# Designing an antibody Fv against phosphocarrier protein HPr

The target is phosphocarrier protein HPr from a Deltaproteobacteria bacterium: MIVEETFEIVNEKGMHARAAGKVVALAKQFESEIYLIKDGNAVDAKSILEMMTLAAAKGSKVTVRAEGRDAQTAVAAIGAVIEDKFGEEA

The starting Fv, numbered sequentially along each chain: VH: EVQLQQSGAELVRPGASVKLSCTTSGFTFTDYNIHWVKQRPEQGLEWIGRLDPYDGDTKYDPKFQGKATITVDTSSNTAYLHLSSLTSEDTAVYYCDGDNYLLMRSYWGPGTSVTVSS VL: DIVMTQSPSSLTVTTGEKVTMTCKSSQSLLLTISKANRLTWYQQKPGQSPKLLIYWGSFRASGVPDRFTGSGSGTDFTLSISGVQAEDLAVYYCQNYGRNTNTFGAGTKLELK

The two are predicted to dock like this:
């Protein structure tokens, strides 16, 4: 099963190190392969080093793509984190 | 294994203050918000507030502003709840909850009983 | 401020029955793109601290039996237990949560006949 959804980065700091770390930690809970895709560039959501290369500032569009048994849940959970500003105030 | 330990029962007089502790292990302390929750005898749960140990940010329910203060000591993985100007309304069990909703995880302590009696 | 209203206040059932309880929020808890809701369900057995059951309105926490189902969206949420067992005797709380807003419902008490 392959599931994709596109989210906008809405927090002031964007996908900085702490935010990326939260996504990586959450992504590792899923069996599915998970990628974040920006401007045609895909990074492994389970790799902090790759995630740090994404450079997703506020206003960026990022696609969360998952492939596997739990792909639907994985995209929904990671998407919720993005929509909820990675738990940040602003 | 994740473990939260809370300090022992408190019997205090009206007007006094008390400091409750919650010591955590088995997870990275700065990755979890520390929430405090009040439950009066035979009553429901009331959220007091939370602290993010990463940056020290706090939020309180307006009902508890001036009553409660949440602090942490990151070197000992311990959170504290300070309650001031105690009245009989403060008689309750107080829970700490290490929460990371981003990881879909929440770990609760066993609660500390506070009894305010003259 | 968000008000969380749970109903019924108590349920009395026989083991093996299906039970349903509701939680209503005064404001929408929906994240419109992900379709997740800012709603958590807890179980509190007599003499115990609360235990997490459901995150995001419908995601079962680790170790929670699949007889527990969270559903609903926006302002109307349901916790269902298919085939109630004796160990399910507890008070169930819903909570709206987030970085800045947290409110519990008053709880639904589940009792056996």

All structures and binding outcomes here are computed predictions, not measurements.

## Design 1

What happens on mutating heavy leucine 103 to methionine and light serine 34 to phenylalanine?

Prediction: The design is far less likely to bind than the start, and the model cannot place it reliably. Originally, heavy Leu103 rests against target Ala25 and Leu26, while light Ser34 fits beside target Phe7, Gly79 and Ala80 and hydrogen-bonds to Glu83. A phenyl ring may be too bulky there, though either mutation could be responsible. The start remains the incumbent, the best design so far.

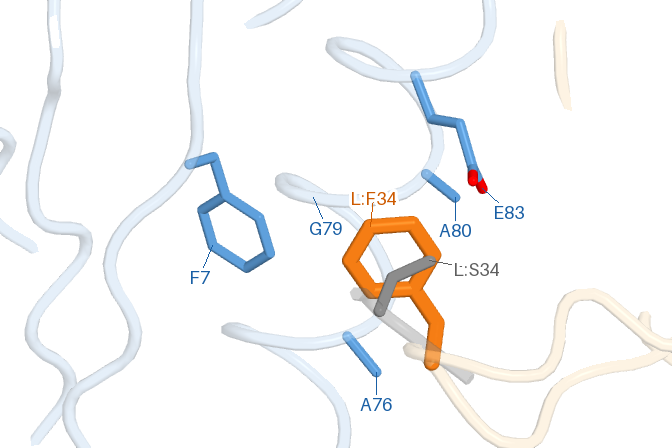
Light serine 34 to phenylalanine near target Phe7, Gly79, Ala80 and Glu83, with the old side chain gray, the new one orange and target residues blue. Each close-up shows one of several predicted models, with close polar atoms joined by dashes; the description keeps to bonds found in a majority of the models.

## Design 2

How does mutating light isoleucine 33 to lysine fare?

Prediction: By the model, this design is more likely to bind, and it becomes the incumbent. Like the isoleucine, light Lys33 lies against target Phe7 and Glu83 and makes a backbone hydrogen bond to Glu83. These unchanged contacts do not explain the gain, although a positive charge may suit the acidic surroundings.

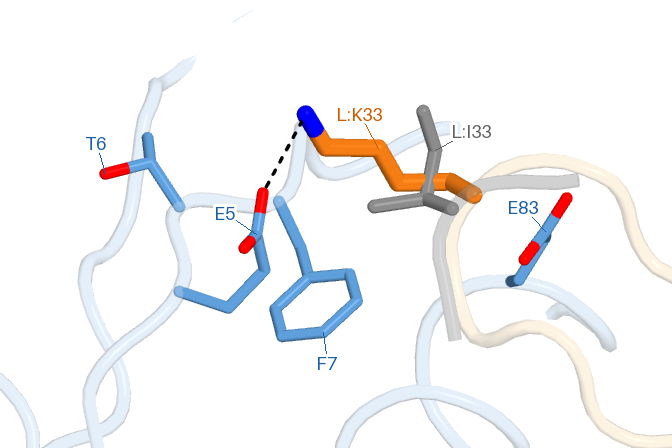
Light isoleucine 33 to lysine, with target Glu5, Phe7 and Glu83.

## Design 3

What follows from mutating heavy leucine 102 to histidine and light alanine 36 to leucine?

Prediction: The model finds the pair more likely to bind, so both carry forward. Heavy His102 keeps the packing against target Val81 and Phe86, gives up Lys22 and adds a hydrogen bond to Asp84. Light Leu36 covers target Ala76 and Ala80, where alanine only grazed Ala80. Either the polar bond or the fuller nonpolar packing could help.

Elsewhere, heavy Arg105 gains a hydrogen bond to target Gln29, heavy Tyr101 loses one to target Asp84, and light Phe59 leaves target Ala76 and Ala77.

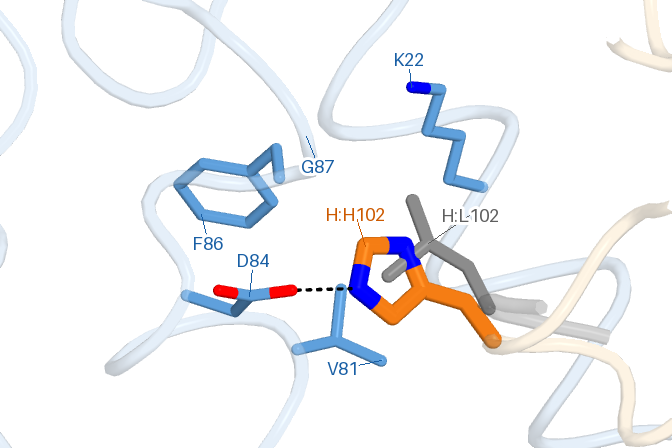
Heavy leucine 102 to histidine, with target Lys22, Val81, Asp84 and Phe86.

## Design 4

What is the effect of mutating light arginine 38 to serine?

Prediction: The modelled Fv is less likely to bind than the incumbent. Light Arg38 forms a salt bridge with target Asp84, whereas the short, neutral serine makes no lasting contact. Since this is the only mutation, the lost charge pair is the probable cause. Arginine stays.

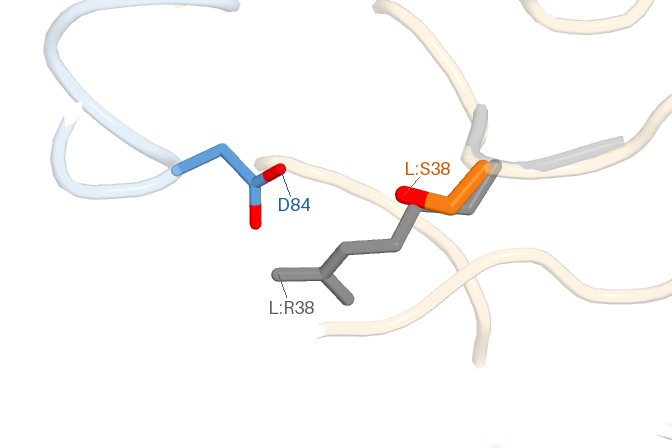
Light arginine 38 to serine, with target Asp84.

## Design 5

What about heavy arginine 105 to asparagine with light leucine 36 to phenylalanine?

Prediction: Binding is far less likely in the model, and neither mutation is kept. Heavy Arg105 hydrogen-bonds to target Gln29, which the shorter asparagine scarcely reaches. Light Phe36 retains target Ala76 and Ala80 and adds Ala77, but neighbouring light Ser34 loses target Gly79. The missing bond or crowding by the ring may outweigh the gains, which include a restored hydrogen bond from heavy Tyr101 to target Asp84.

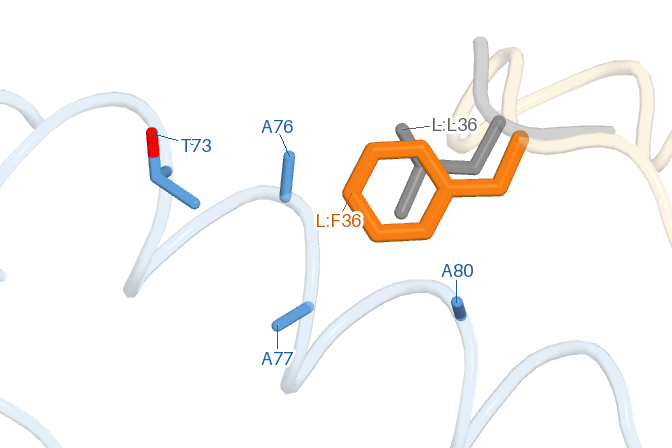
Light leucine 36 to phenylalanine, with target Ala76, Ala77 and Ala80.

## Design 6

How do heavy tyrosine 54 to glutamate, light leucine 31 to phenylalanine and light leucine 36 to methionine fare together?

Prediction: The model rates this design less likely to bind, so the incumbent stands. Heavy Glu54 keeps tyrosine's contact with target Arg18 and adds a salt bridge. Light Phe31 stays on target Glu83 but trades Ala80 for Asp84, while light Met36 covers the same alanines as leucine. Moving a nonpolar group from alanine toward a carboxylate may be costly, and the new salt bridge does not rescue the combination.

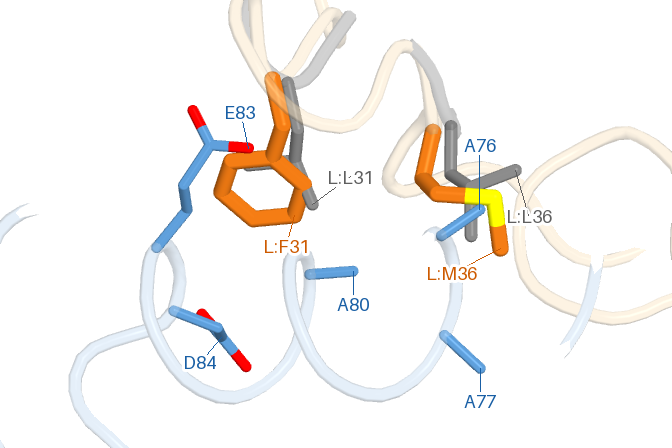
Light leucine 36 to methionine and light leucine 31 to phenylalanine, with target Ala76, Ala80, Glu83 and Asp84.

## Design 7

What comes of heavy tyrosine 54 to histidine plus light lysine 33 to glutamate?

Prediction: The pair is far less likely to bind, by the model, and is dropped. No dependable pose emerges. In the incumbent, heavy Tyr54 leans on target Arg18, and light Lys33 now shows a salt bridge to target Glu5. Reversing that lysine's charge beside target Glu5 and Glu83 plausibly causes repulsion, though the histidine may also contribute.

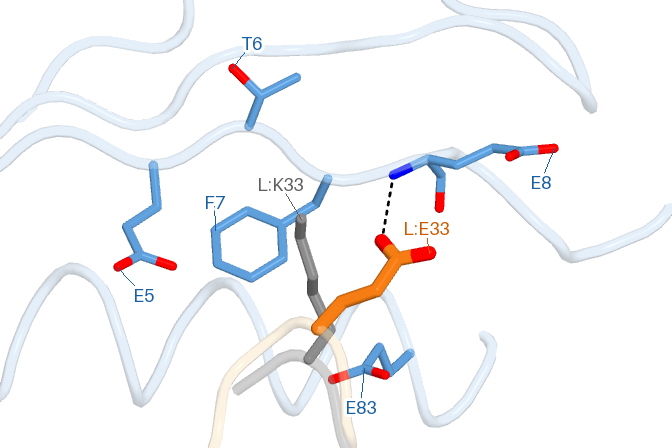
Light lysine 33 to glutamate, with target Glu5, Phe7, Glu8 and Glu83.

## Design 8

What changes with light threonine 32 to glutamate and light phenylalanine 59 to leucine?

Prediction: This design is computed to be more likely to bind and takes over as the incumbent. Light Glu32 preserves the backbone hydrogen bond to target Glu83, and light Leu59 touches target Thr73 as phenylalanine did. Light Ser34 gains contact with target Ala76, while heavy Thr30 loses a backbone hydrogen bond to target Arg18. The contacts give no clear reason for the improvement.

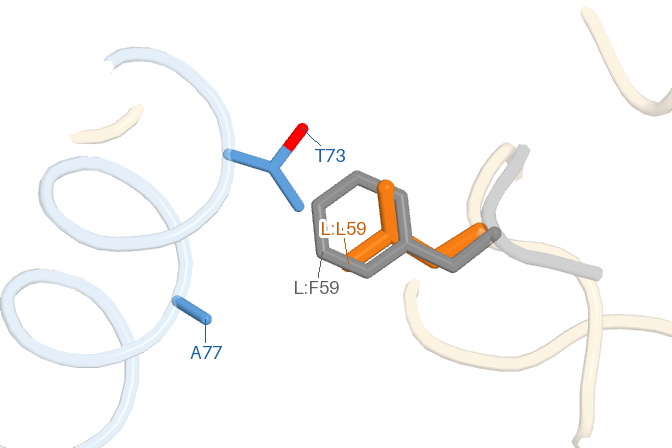
Light phenylalanine 59 to leucine, with target Thr73 and Ala77.

## Design 9

Where do heavy arginine 105 to leucine and light leucine 59 to phenylalanine lead?

Prediction: They leave the modelled Fv far less likely to bind, and both are discarded. Heavy Leu105 cannot supply arginine's hydrogen bond to target Gln29 and has no stable contact. Light Phe59 touches target Ala77 as well as Thr73. Light Arg99 also rearranges, pairing with target Asp84 but approaching the like-charged Lys85. Earlier incumbents tolerated light Phe59, so losing heavy Arg105 is a plausible cause, as in design 5.

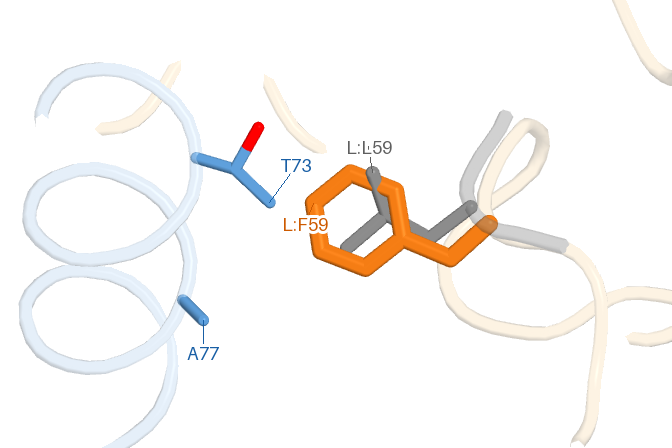
Light leucine 59 to phenylalanine, with target Thr73 and Ala77.

## Design 10

What results from heavy tyrosine 54 to aspartate and light leucine 36 to aspartate?

Prediction: The model judges binding far less likely and yields no trustworthy arrangement, so the incumbent remains. The mutations remove the heavy Tyr54 ring from target Arg18 and replace light Leu36 over target Ala76 and Ala80. Alanine methyl groups cannot compensate a carboxylate for the water it sheds, which may explain part of the decline.

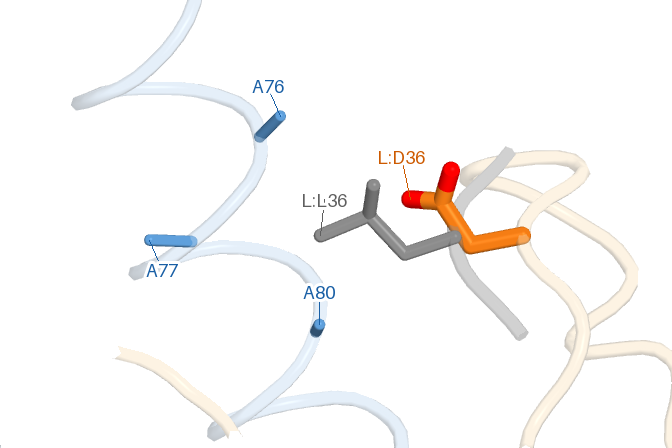
Light leucine 36 to aspartate, with target Ala76, Ala77 and Ala80.

## Design 11

What about heavy histidine 102 to arginine, heavy leucine 103 to proline and light leucine 36 to phenylalanine?

Prediction: This Fv is far less likely to bind, by the model, and is set aside without a convincing pose. In the incumbent, heavy His102 bonds to target Asp84, and heavy Leu103 combines nonpolar packing with a backbone hydrogen bond to target Gln29. Arginine is longer than histidine, and proline constrains the backbone, so either could distort this loop. Light Phe36 still allowed a pose in design 5, but may crowd the target alanines that leucine covers.

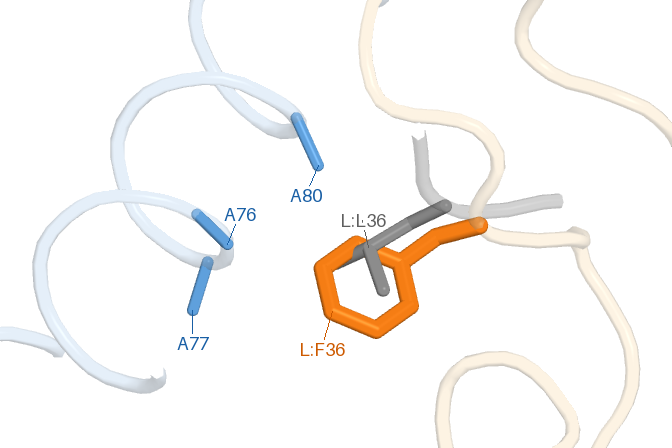
Light leucine 36 to phenylalanine, with target Ala76, Ala77 and Ala80.

## Design 12

How does the Fv respond to heavy leucine 103 to serine and light serine 34 to asparagine?

Prediction: It is far less likely to bind in the model, which cannot settle on a complex. Serine at heavy 103 offers little of leucine's nonpolar surface to target Ala25 and Leu26. Asparagine can hydrogen-bond, but may not fit where light Ser34 nestles against target Ala76, Gly79 and Ala80. Neither mutation carries forward.

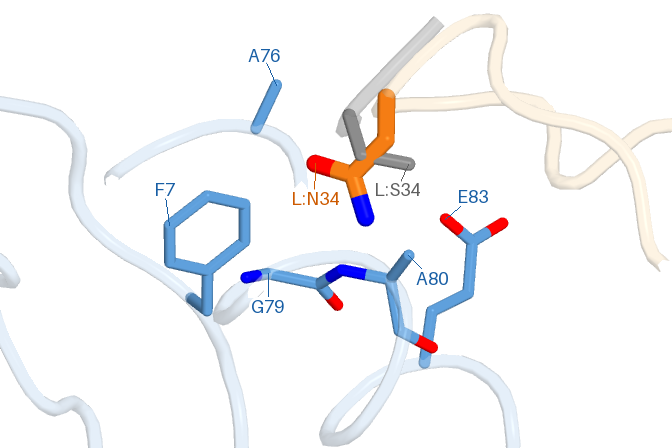
Light serine 34 to asparagine, with target Ala76, Gly79, Ala80 and Glu83.

## Design 13

What do three light-chain mutations do: leucine 31 to phenylalanine, serine 34 to aspartate and leucine 36 to aspartate?

Prediction: They make modelled binding far less likely and leave the pose uncertain. The incumbent keeps its three residues, all of which touch target Ala80, with light Leu31 and Ser34 also contacting target Glu83. The aspartates would probably bury charge against the helix, and light Asp34 could repel the glutamate to which serine bonds.

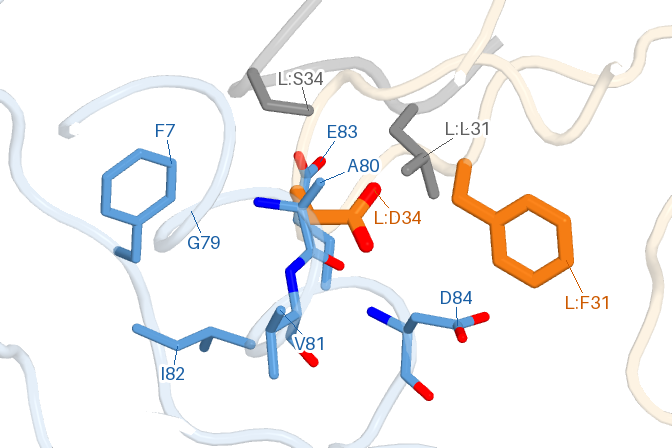
Light serine 34 to aspartate and light leucine 31 to phenylalanine, laid onto the earlier design's pose, with target Gly79, Ala80, Glu83 and Asp84.

## Design 14

What follows from mutating heavy leucine 103, light lysine 33 and light leucine 59 each to histidine?

Prediction: The result is far less likely to bind, by the model, and is not kept. Heavy His103 loses leucine's hold on target Ala25, Leu26 and Gln29, and light His59 leaves target Thr73. Light His33 bonds to the backbone of target Thr6 but lacks lysine's salt bridge to Glu5. The pose shifts, and heavy His102 loses its bond to target Asp84 and its packing on Phe86. New salt bridges to target Arg18 and Lys22 apparently cannot compensate.

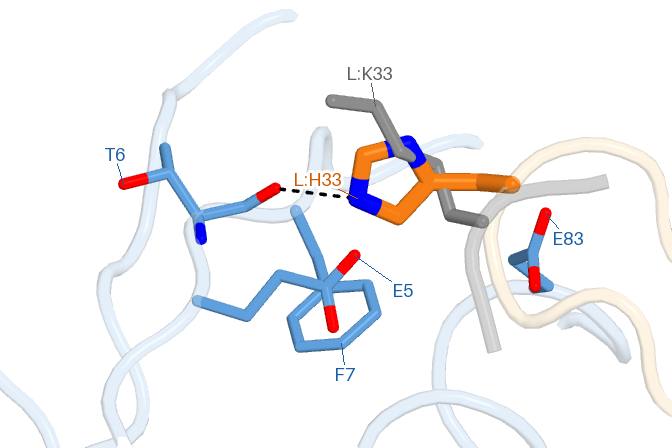
Light lysine 33 to histidine, with target Glu5, Thr6, Phe7 and Glu83.

## Design 15

What is the effect of heavy threonine 30 to tryptophan with light arginine 38 to lysine?

Prediction: The model finds this design about as likely to bind as the incumbent, which stays. Light Lys38 preserves the salt bridge to target Asp84, suggesting, alongside design 4, that positive charge matters here. Heavy Trp30 makes a backbone hydrogen bond to target Arg18, which threonine only brushes, while light Ser34 loses target Ala76.

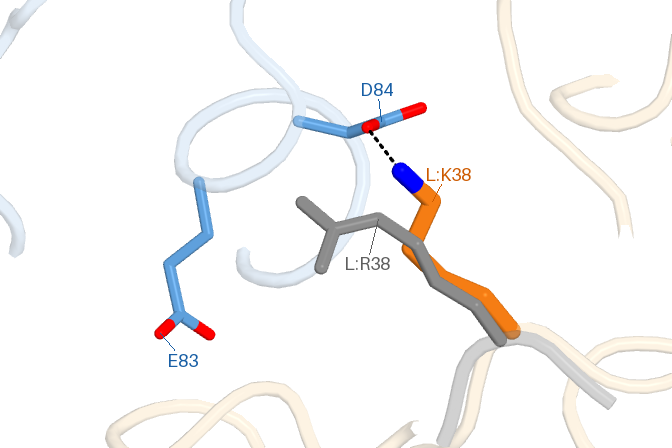
Light arginine 38 to lysine, with target Glu83 and Asp84.

## Design 16

How do light lysine 33 to methionine and light serine 34 to glutamate fare?

Prediction: By the model, the pair is far less likely to bind, with no reliable placement, so the incumbent holds. Methionine cannot reproduce the salt bridge from light Lys33 to target Glu5. Glutamate at light 34 would bring bulk and negative charge beside target Glu83, serine's hydrogen-bond partner. Both could plausibly hurt.

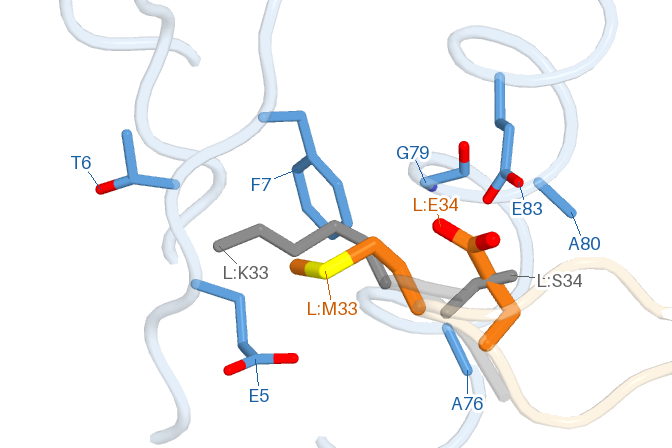
Light serine 34 to glutamate and light lysine 33 to methionine, with target Glu5, Phe7, Gly79 and Glu83.

## Design 17

What comes of heavy proline 53 to alanine, light glycine 98 to tyrosine and light asparagine 100 to serine?

Prediction: The modelled design is more likely to bind and becomes the incumbent. None of the new residues makes lasting contact with the target. Of the old ones, only light Asn100 did, through a hydrogen bond to target Glu89. Elsewhere, light Tyr97 gains a hydrogen bond to target Asp84, light Lys33 adds packing against target Glu5, and light Arg99 leaves target Glu88. The benefit may come indirectly from loop shape and cannot be assigned to one mutation.

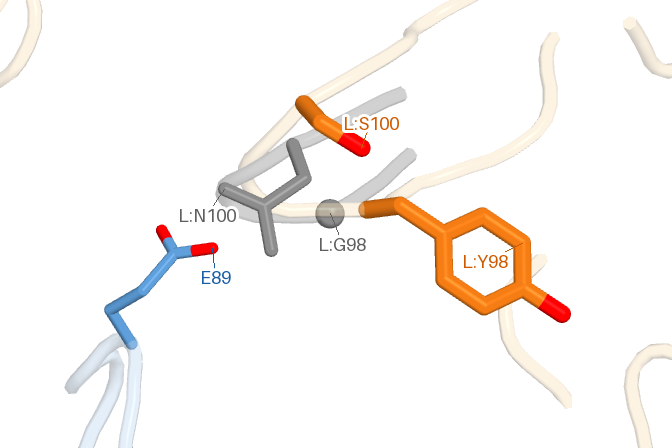
Light asparagine 100 to serine and light glycine 98 to tyrosine, with target Glu89.

## Which design is best overall?

Design 17 is, by the model, far more likely to bind than the start, and its predicted interface is confident. It carries heavy Ala53 and His102 with light Glu32, Lys33, Leu36, Leu59, Tyr98 and Ser100.

Its sequence: VH: EVQLQQSGAELVRPGASVKLSCTTSGFTFTDYNIHWVKQRPEQGLEWIGRLDAYDGDTKYDPKFQGKATITVDTSSNTAYLHLSSLTSEDTAVYYCDGDNYHLMRSYWGPGTSVTVSS VL: DIVMTQSPSSLTVTTGEKVTMTCKSSQSLLLEKSKLNRLTWYQQKPGQSPKLLIYWGSLRASGVPDRFTGSGSGTDFTLSISGVQAEDLAVYYCQNYYRSTNTFGAGTKLELK

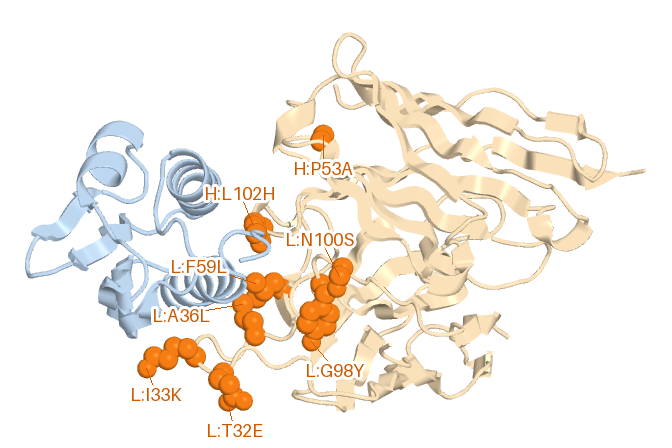
The final complex, with the target pale blue, the binder pale orange and side chains that differ from the start as orange spheres.

## What does this target want from a binder?

The predictions favor positive charges and hydrogen-bond donors facing the target's acidic residues. Single mutations support lysine at light 33, near target Glu5 and Glu83, and arginine at light 38, where lysine also appears able to pair with target Asp84. Heavy His102 and light Tyr97 bond to that same aspartate.

Along the target helix from Thr73 to Glu83, the model favors a small serine at light 34 and leucines at light 31, 36 and 59. On the helix bearing target Ala25, Leu26 and Gln29, it favors nonpolar leucine at heavy 103 and the long donor arginine at heavy 105. Heavy Asp52 and Tyr54 hold target Arg18, while heavy Lys59 and light Arg99 pair with target Glu89.

The predictions argue against acids at light 33, 34 or 36, larger residues at light 34, phenylalanine at light 31 or 36, and replacing heavy Tyr54, Leu103 or Arg105. These cautions come from combined mutations, so each position's share remains an inference.